Q: The target is an amidohydrolase-related domain-containing protein from the Terrabacteria group.

Target sequence: MIVDCEIYYHGPNEPVGGRVFEVEQLDALCREAGIDKAVLMPAPTFSPRNRLVAEALASAERVRARFVGCALVNPHFGDAAVGELERAVKEWGFRAAKLMPTLHAVNLVGQVAHAAMRKARELGIPVTIHSAGSPAHPLEIGVLAEAFPDVPVIMDHMGYRNHVGAAIAAAKGAPNLYLMTTAVMEPHCIQDAVREIGAHRVVFGSNGPAVRPSTQILVIKQAELAPADERKVLGENAARLLRL

Starting minibinder: NRAEKVINKVLKKHGLDYEIVSLDQESSVIYLEDDEEASIKVYRATARKGDEELKVFIQELSYGERTIEVIQILPEDDIEDGISEVVDIDDFE

Structure prediction before any mutation:
């Protein structure tokens, strides 16, 4: 079972690289790559567009058979953000939340994200967090993960380019922290993560449609993991985290 | 006060006869994007008309000489039913 933890939906009117990707086109990318399930997120904006994903999931059983929703959360919106996360999970069947510390100017060491994290804990869902340099530095994500040890935290991008070492270090310090392969283009970074924190804490994500999901699968295969470890990274860990 | 001007302009554009009663900077971050300094500031404001209140949030993105404002107005604490706009500050100058 292959699970892609990160595919973005931009809606019917917003192109990516000159092309509009509706849910049928996103499903076709998954079929091409041999992906059984994928997490569908709204393209990130200041004002989250979670209803766009909810409407896509509601459109056909074929879409719900492939995709599960992830709610983008802007914690600055306070009770409105927490309420929308609850609605997304309880009414729309979403199974994850996403934080964007850089886009939303969220200080992960401070308190502003804590209400969203408490809601995620209550709802029993993982939280994916974009990583790069500060304010989305892997060590800052680690601080938030340590504050909420009962919430699985998925570090998107594994520190993006220059911070892979910090991503691994953060995950060693926080057992609930997972590393996602989105935008990792160097197979040895995946090898290093598996060696240092175990395959059970590494998950596959593609960043589709901007990155073709099949391309990211090839990067993982080039890491030449043991077959059991590759199965964990490609899908088994995500299936457990997302209750698939 | 740039955030205040943006809020008033967007309120007027949408026929919302509310007055700003508070405006606070929620956060400010500075980071490097491809070796260029960029900043993101988030403001929160309350606007009032009689007993009615609007919560207003502004993301201010700056890099180089460009500044862009993204505004969200939440009349009923519902993000999806609010007003969302992108404002180019050059339209005020």
């Amino acid at each position: 079972m292959i699970v892609d933890c990160e595919i973005y939906y931009h809606g019917p009117n917003e192109p990516v690289g000159g092309r509009v990707f509706e849910v049928e086109q996103l499903d076709a990318l998954c079929r091409e790559a041999g992906i059984d399930k994928a997490v569908l997120m709204p393209a990130p904006t200041f004002s989250p567009r979670n209803r766009l994903v909810a409407e896509a999931l509601a459109s056909a059983e074929r879409v719900r058979a492939r995709f599960v929703g992830c709610a983008l959360v802007n914690p600055h919106f306070g009770d409105a953000a927490v309420g929308e996360l609850e609605r997304a999970v309880k009414e729309w069947g979403f199974r994850a939340a996403k934080l964007m510390p850089t886009l939303h100017a969220v200080n992960l060491v401070g308190q502003v994200a804590h209400a969203a994290m408490r809601k995620a804990r209550e709802l029993g869902i993982p939280v994916t967090i974009h990583s790069a340099g500060s304010p989305a530095h892997p060590l800052e994500i680690g601080v938030l993960a340590e504050a909420f040890p009962d919430v699985p935290v998925i570090m998107d991008h594994m520190g993006y380019r220059n911070h892979v070492g910090a991503a691994i270090a953060a995950a060693k310090g926080a057992p609930n922290l997972y590393l996602m392969t989105t935008a990792v283009m160097e197979p040895h970074c995946i090898q290093d993560a598996v060696r240092e924190i175990g395959a059970h804490r590494v998950v596959f994500g593609s960043n589709g449609p901007a990155v073709r999901p099949s391309t990211q699968i090839l990067v993982i295969k080039q890491a030449e993991l043991a077959p059991a470890d590759e199965r964990k990274v490609l899908g088994e860990n995500a299936a457990r985290l997302l209750r698939l | 006060n740039r955030a205040e001007k943006v809020i008033n302009k967007v309120l007027k554009k949408h026929g919302l006869d509310y007055e700003i009663v508070s405006l606070d900077q929620e956060s400010s971050v500075i980071y490097l994007e491809d070796d260029e300094e960029a900043s993101i500031k988030v403001y929160r404001a309350t606007a009032r008309k009689g007993d009615e209140e609007l919560k207003v949030f502004i993301q201010e993105l700056s890099y180089g000489e460009r500044t862009i404002e993204v505004i969200q107005i939440l009349p009923e604490d519902d993000i999806e039913d609010g007003i969302s706009e992108v404002v180019d500050i050059d339209d005020f100058e």

A: Every structure and binding outcome here is a computed prediction, not an experimental measurement.

Q: What does Tyr31Phe + Val42Lys + Asp78Leu do to the starting binder?

A: The modelled interface deteriorates, so the start remains the parent, the design each trial builds on. The binder sits differently: position 42 trades packing on target Phe46 and His76 for a salt bridge to target Glu146, and Phe31 settles around target Leu139. Leu78 loses the salt bridge to target Arg87.

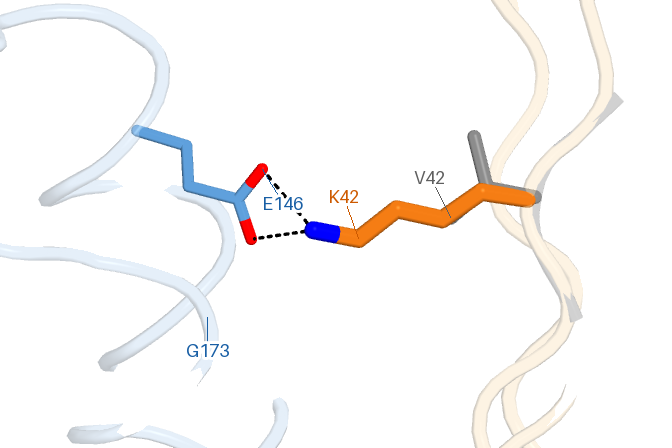
Val42Lys near target Glu146 and Gly173, with the old binder overlaid on the new pose (old side chain gray, new orange, target blue). Each close-up shows one of several predicted models, with close polar atoms joined by dashes; the description keeps to bonds found in a majority of the models.

Q: And Phe57Ile + Ile79Val + Glu80Ala?

A: The modelled interface deteriorates sharply, and the binder cannot be placed reliably. The parent's Phe57 lies against target Phe46, His76 and Phe77, its Ile79 meets target Phe77 and Ala80, and its Glu80 pairs with target Arg51. Shrinking them together may remove too much contact.

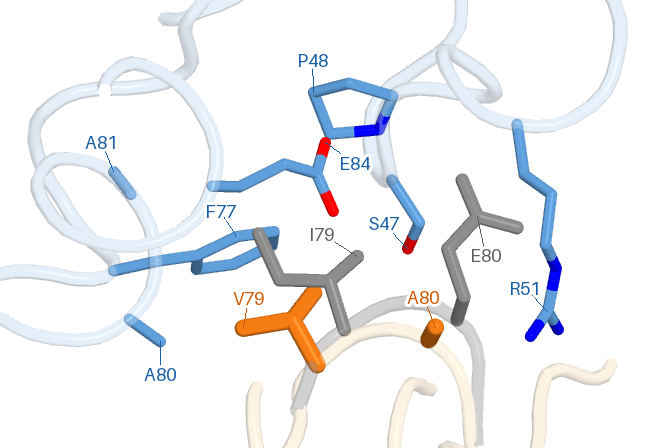
Glu80Ala and Ile79Val on the parent's pose, near target Arg51, Phe77 and Ala80.

Q: How does Tyr31Glu + Val42Thr + Ile79Val fare?

A: The deterioration is large, leaving the binding mode uncertain. Threonine brings a hydroxyl to where Val42 meets target Phe46 and His76. Burying it could be costly, though this trial isolates no swap.

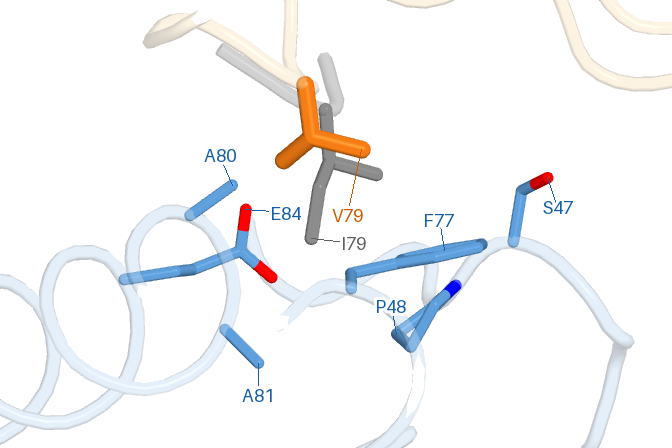
Ile79Val on the parent's pose, near target Phe77 and Ala80.

Q: What about Ile79Val + Ser84Glu?

A: The modelled interface deteriorates greatly, with no dependable placement. Binder Ser84 hydrogen-bonds to target Ser47 in the parent, and a longer, charged glutamate may not fit there.

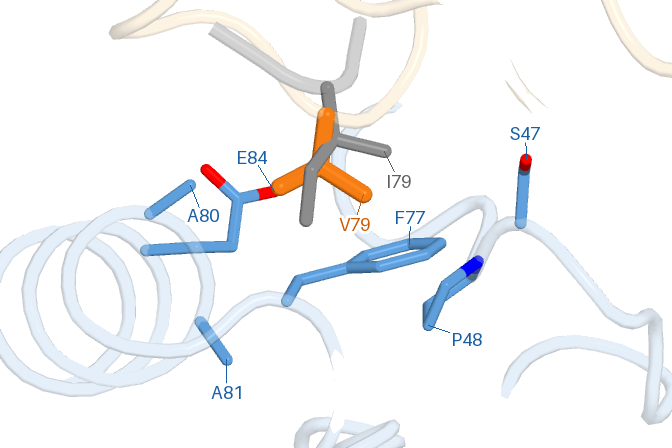
Ile79Val with target Ser47, Pro48 and Phe77.

Q: What follows from Leu74Val + Asp78Pro + Asp81Phe?

A: A steep deterioration, with the binder's position unresolved. Leu74 only grazes the target, but the aspartates form salt bridges to target Arg87 and Arg51, which neither replacement can make. Proline may also distort the loop.

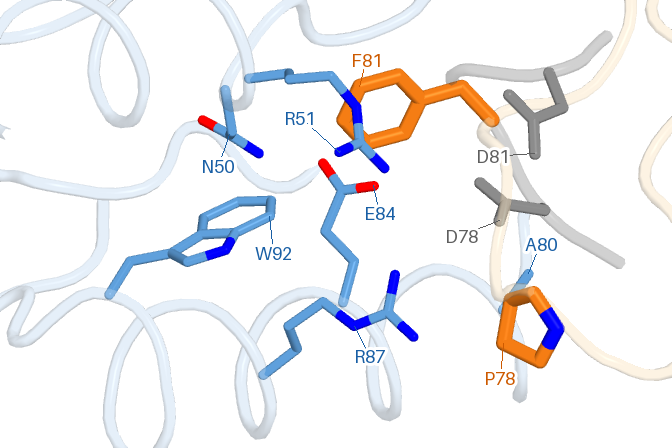
Asp81Phe and Asp78Pro near target Arg51, Glu84 and Arg87.

Q: And Val29Gln + Tyr31Arg, on the first strand?

A: Here too the modelled interface deteriorates severely, and no clear arrangement emerges. Val29 rests on target Ala105 and Pro135, while Tyr31 brushes target Thr102. That largely nonpolar patch probably suits glutamine and arginine poorly.

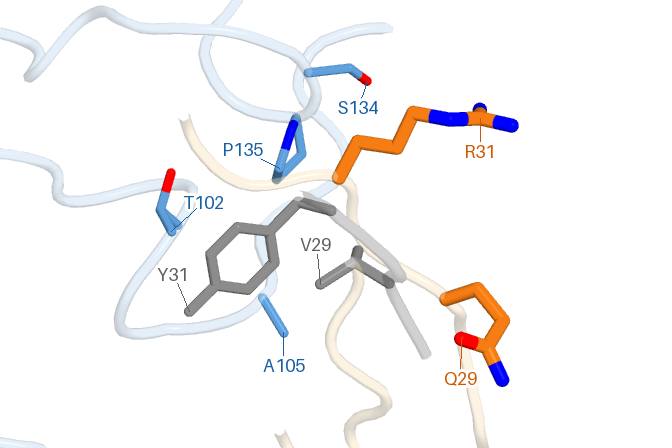
Val29Gln and Tyr31Arg near target Thr102, Ala105 and Pro135.

Q: What happens with Leu74Ile + Asp78Gly + Glu80Ala?

A: The modelled interface deteriorates heavily, and the docking becomes uncertain. The loop gives up acids that pair with target Arg87 and Arg51, and glycine may loosen it.

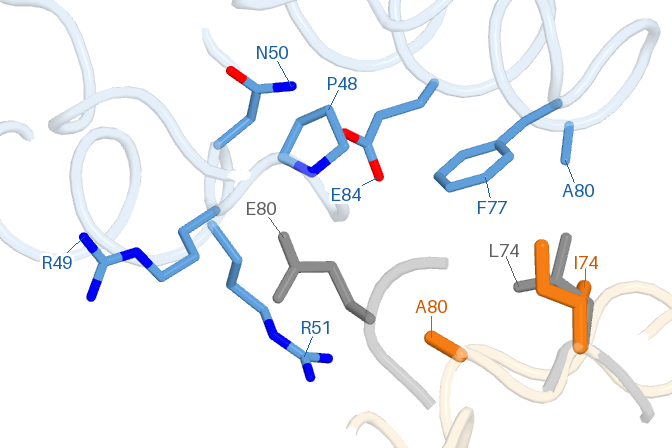
Glu80Ala and Leu74Ile on the parent's pose, near target Arg51 and Phe77.

Q: How about Gln59His + Asp77Gln + Asp81Gln?

A: It deteriorates drastically, with no trustworthy pose to inspect. The parent's Gln59 lies on target Phe46 and hydrogen-bonds to the backbone of target Leu103, which histidine may not reach. Asp77 makes little contact, but replacing Asp81 removes a charge partner for target Arg51.

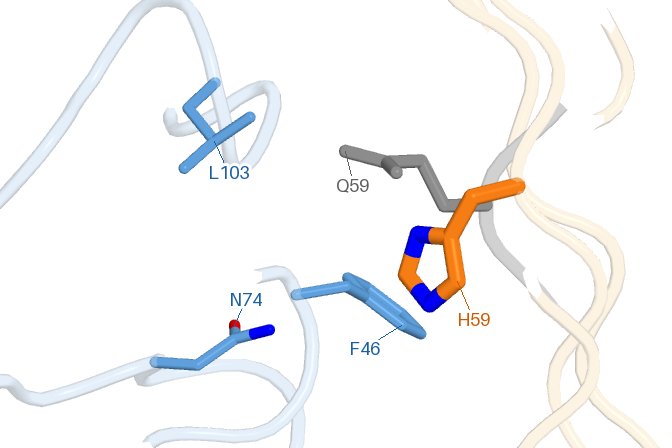
Gln59His on the parent's pose, near target Phe46 and Leu103.

Q: What does Val29Phe + Ile40Tyr give?

A: The modelled interface holds about level, and the parent stays. Phe29 keeps target Pro135 and exchanges target Ala105 for Ser134. Tyr40 only skims target Thr102, Leu103 and Ala105, where isoleucine packs, and binder Ser27 loses its hydrogen bond to target His76. The rings seem tolerated, without net benefit.

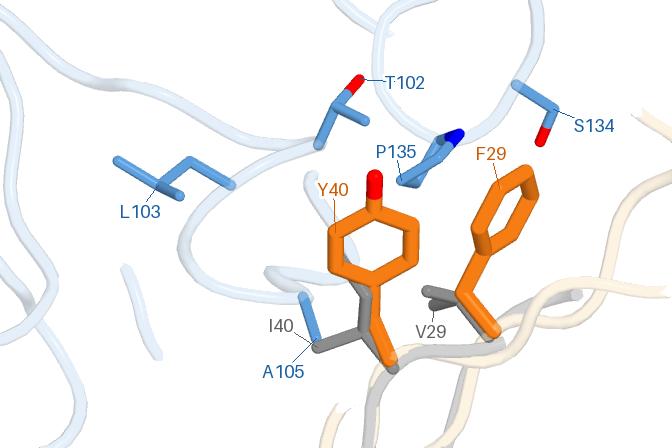
Ile40Tyr and Val29Phe near target Leu103, Ala105 and Pro135.

Q: And Tyr31Phe + Gln59Lys + Asp78Glu?

A: The modelled interface deteriorates sharply, and the binder finds no convincing position. The parent's contacts do not explain this well: Tyr31 is marginal, lysine can donate a hydrogen bond as Gln59 does, and Glu78 keeps its charge.

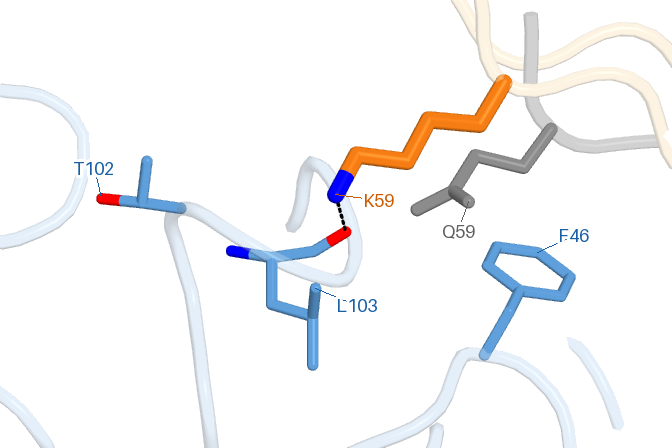
Gln59Lys near target Phe46, Thr102 and Leu103.

Q: What of Ile58Val + Gln59Lys + Ile79Val?

A: Another large deterioration, with the placement in doubt. In the parent, Ile58 grazes target Phe46, Gln59 packs against it, and Ile79 meets target Phe77 and Ala80. These contacts single out no cause.

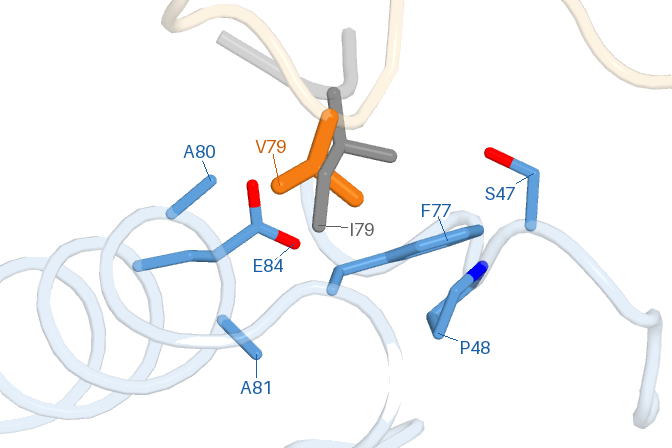
Ile79Val near target Phe77, Ala80 and Ala81.

Q: How does Glu26Leu + Val70Thr + Ile79Val turn out?

A: The modelled interface improves, and this becomes the parent. Leu26 packs against target His76, which glutamate hardly reaches, and Thr70 keeps contact with target Phe46. Val79 adds target Glu84 to its neighbours, while binder Asp78 no longer sits near that like charge. Covering the histidine with a nonpolar side chain plausibly helps, though the swaps cannot be separated.

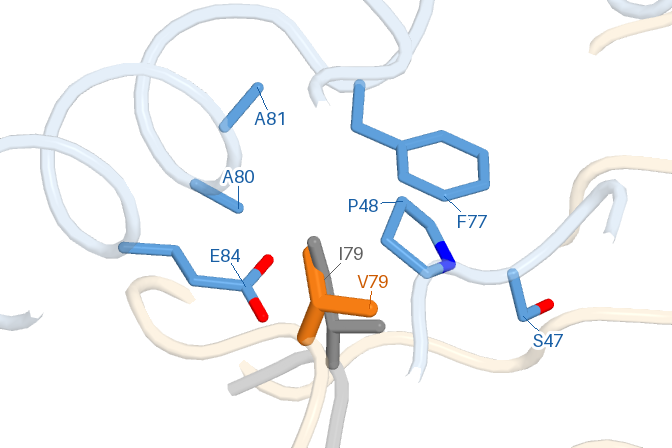
Ile79Val near target Phe77, Ala80 and Glu84.

Q: From that parent, what does Leu26Gln + Asp77Glu + Asp81Pro do?

A: The modelled interface deteriorates greatly, leaving no reliable pose. Asp77 is peripheral, so likelier causes are losing leucine's packing on target His76 and replacing aspartate's salt bridge to target Arg51 with a rigid proline.

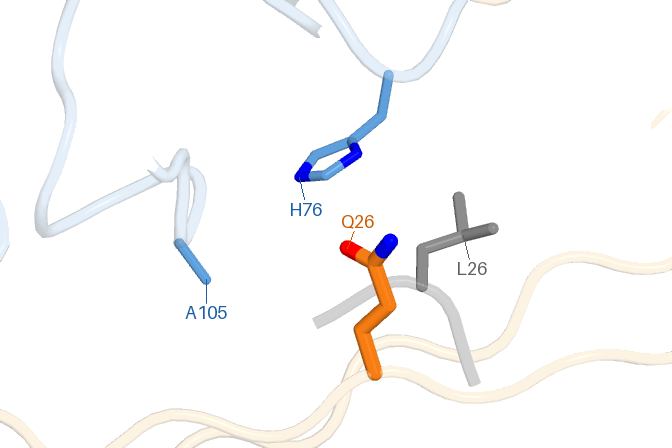
Leu26Gln on the parent's pose, near target His76 and Ala105.

Q: And Gln72Ala + Asp81Asn?

A: This pair improves the modelled interface and is carried forward. Position 72, on the fourth strand, gives up its hydrogen bond to target Ser47 and now nestles against target Phe46 as well as Phe77. Asn81 holds target Arg51 by a hydrogen bond instead of a salt bridge. Binder Ser84 also lets go of target Ser47, suggesting those serine bonds are dispensable. Binder Glu80 gains a backbone hydrogen bond to target Glu84, although binder Asp78 is near that acid again.

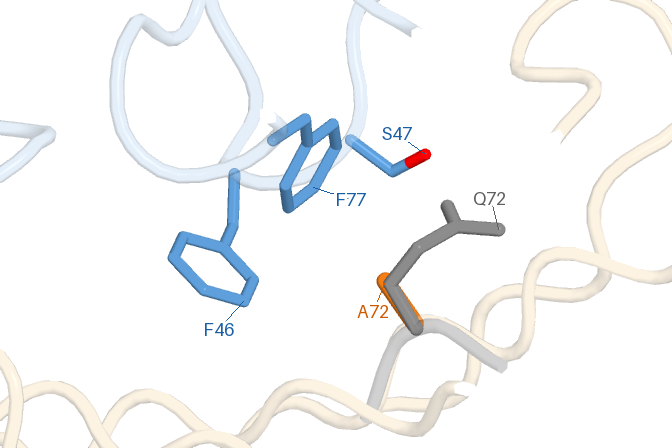
Gln72Ala near target Phe46, Ser47 and Phe77.

Q: What about Ala72Val + Asp77Arg + Glu80Gln?

A: The modelled interface deteriorates. Val72 adds contact with target Ser47, and Arg77 stays marginal. Gln80 makes new hydrogen bonds but loses the salt bridges to target Arg51 and Arg87 and the packing on target Trp92, possibly a poor exchange.

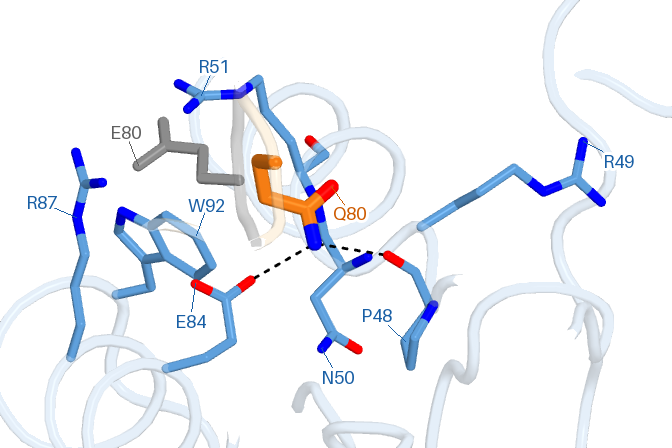
Glu80Gln near target Arg51, Glu84, Arg87 and Trp92.

Q: What comes of Ile40Ala + Gln59Lys + Glu80Tyr?

A: The modelled interface improves, giving a new parent. Tyr80 lies against target Arg51, Arg87 and Trp92 and keeps the backbone bond to target Glu84. Aromatic rings pack well on arginine and tryptophan, which may offset the lost salt bridges. Lys59 preserves glutamine's contacts with target Phe46 and Leu103. Ala40 largely withdraws from target Leu103 and Ala105, and binder Ser27 stops packing on the latter.

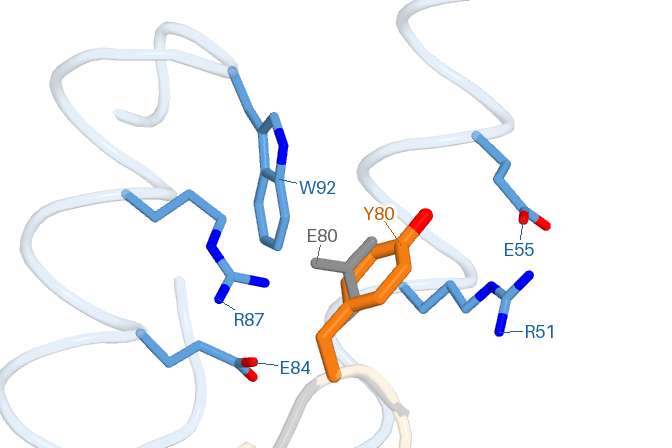
Glu80Tyr near target Arg51, Arg87 and Trp92.

Q: How does Tyr31Lys + Lys59Leu + Asp77Trp compare?

A: The modelled interface deteriorates steeply. Lys31 abandons the packing that the parent's tyrosine now makes on target Thr102 and Pro135. Leu59 still meets target Phe46 but cannot hydrogen-bond to target Leu103, and binder Ser27 loses its bond to target His76. Trp77 adds contact with target Phe77, apparently too little to compensate.

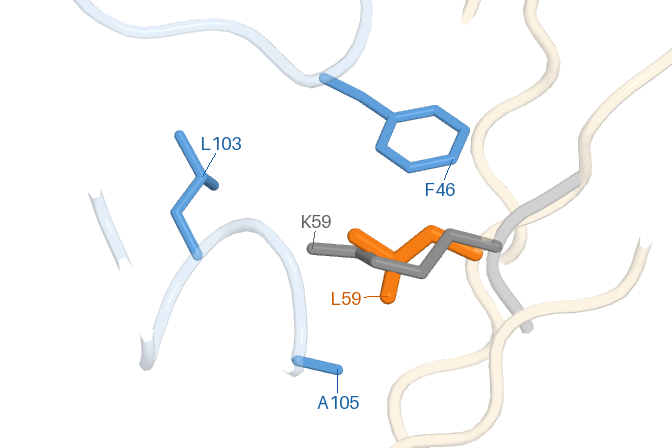
Lys59Leu near target Phe46, Leu103 and Ala105.

Q: And Tyr31Thr + Val79Ala?

A: These swaps make the modelled interface deteriorate. Ala79 still meets target Ala80 and Glu84, but Thr31 scarcely reaches target Thr102 and Pro135, and binder Ser27 again loses its bond to target His76. The missing ring seems the likelier cause.

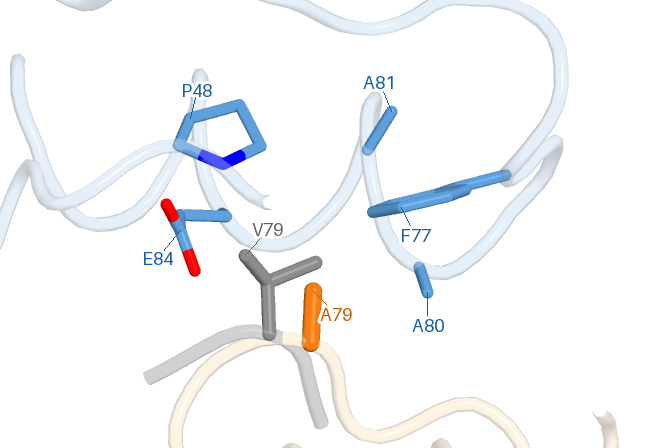
Val79Ala near target Phe77, Ala80 and Glu84.

Q: Which design is best overall?

A: The one carrying Glu26Leu + Ile40Ala + Gln59Lys + Val70Thr + Gln72Ala + Ile79Val + Glu80Tyr + Asp81Asn. Its modelled interface is confident and improves greatly on the start.

Final sequence: NRAEKVINKVLKKHGLDYEIVSLDQLSSVIYLEDDEEASAKVYRATARKGDEELKVFIKELSYGERTIETIAILPEDDVYNGISEVVDIDDFE

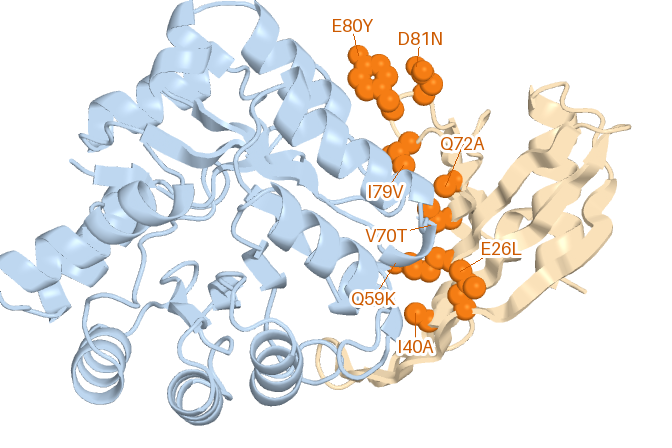
The final complex, with the target pale blue, the binder pale orange and side chains that differ from the start as orange spheres.

Q: What does this target want from a binder?

A: The predictions favor a mostly nonpolar sheet face over target Phe46, His76 and Phe77, supplied by binder Leu26, Val42 and Phe57, with small Thr70 and Ala72. Binder Val29 and Tyr31 cover the patch around target Pro135. Hydrogen bonds come from binder Ser27, to target His76 and the Ala105 backbone, and from a long donor at binder position 59, to the backbone of target Leu103. In the binder's loop, they favor compact Val79 against target Ala80, aromatic Tyr80 against target Arg51, Arg87 and Trp92, and an acceptor at 81 for target Arg51.

They disfavor replacing binder Tyr31, putting polar side chains at 29 or 42, and placing proline or glycine in the loop, although all that evidence comes from combined swaps. Context matters: Ile79Val and Gln59Lys both appear in badly deteriorated designs, yet both belong to the best one.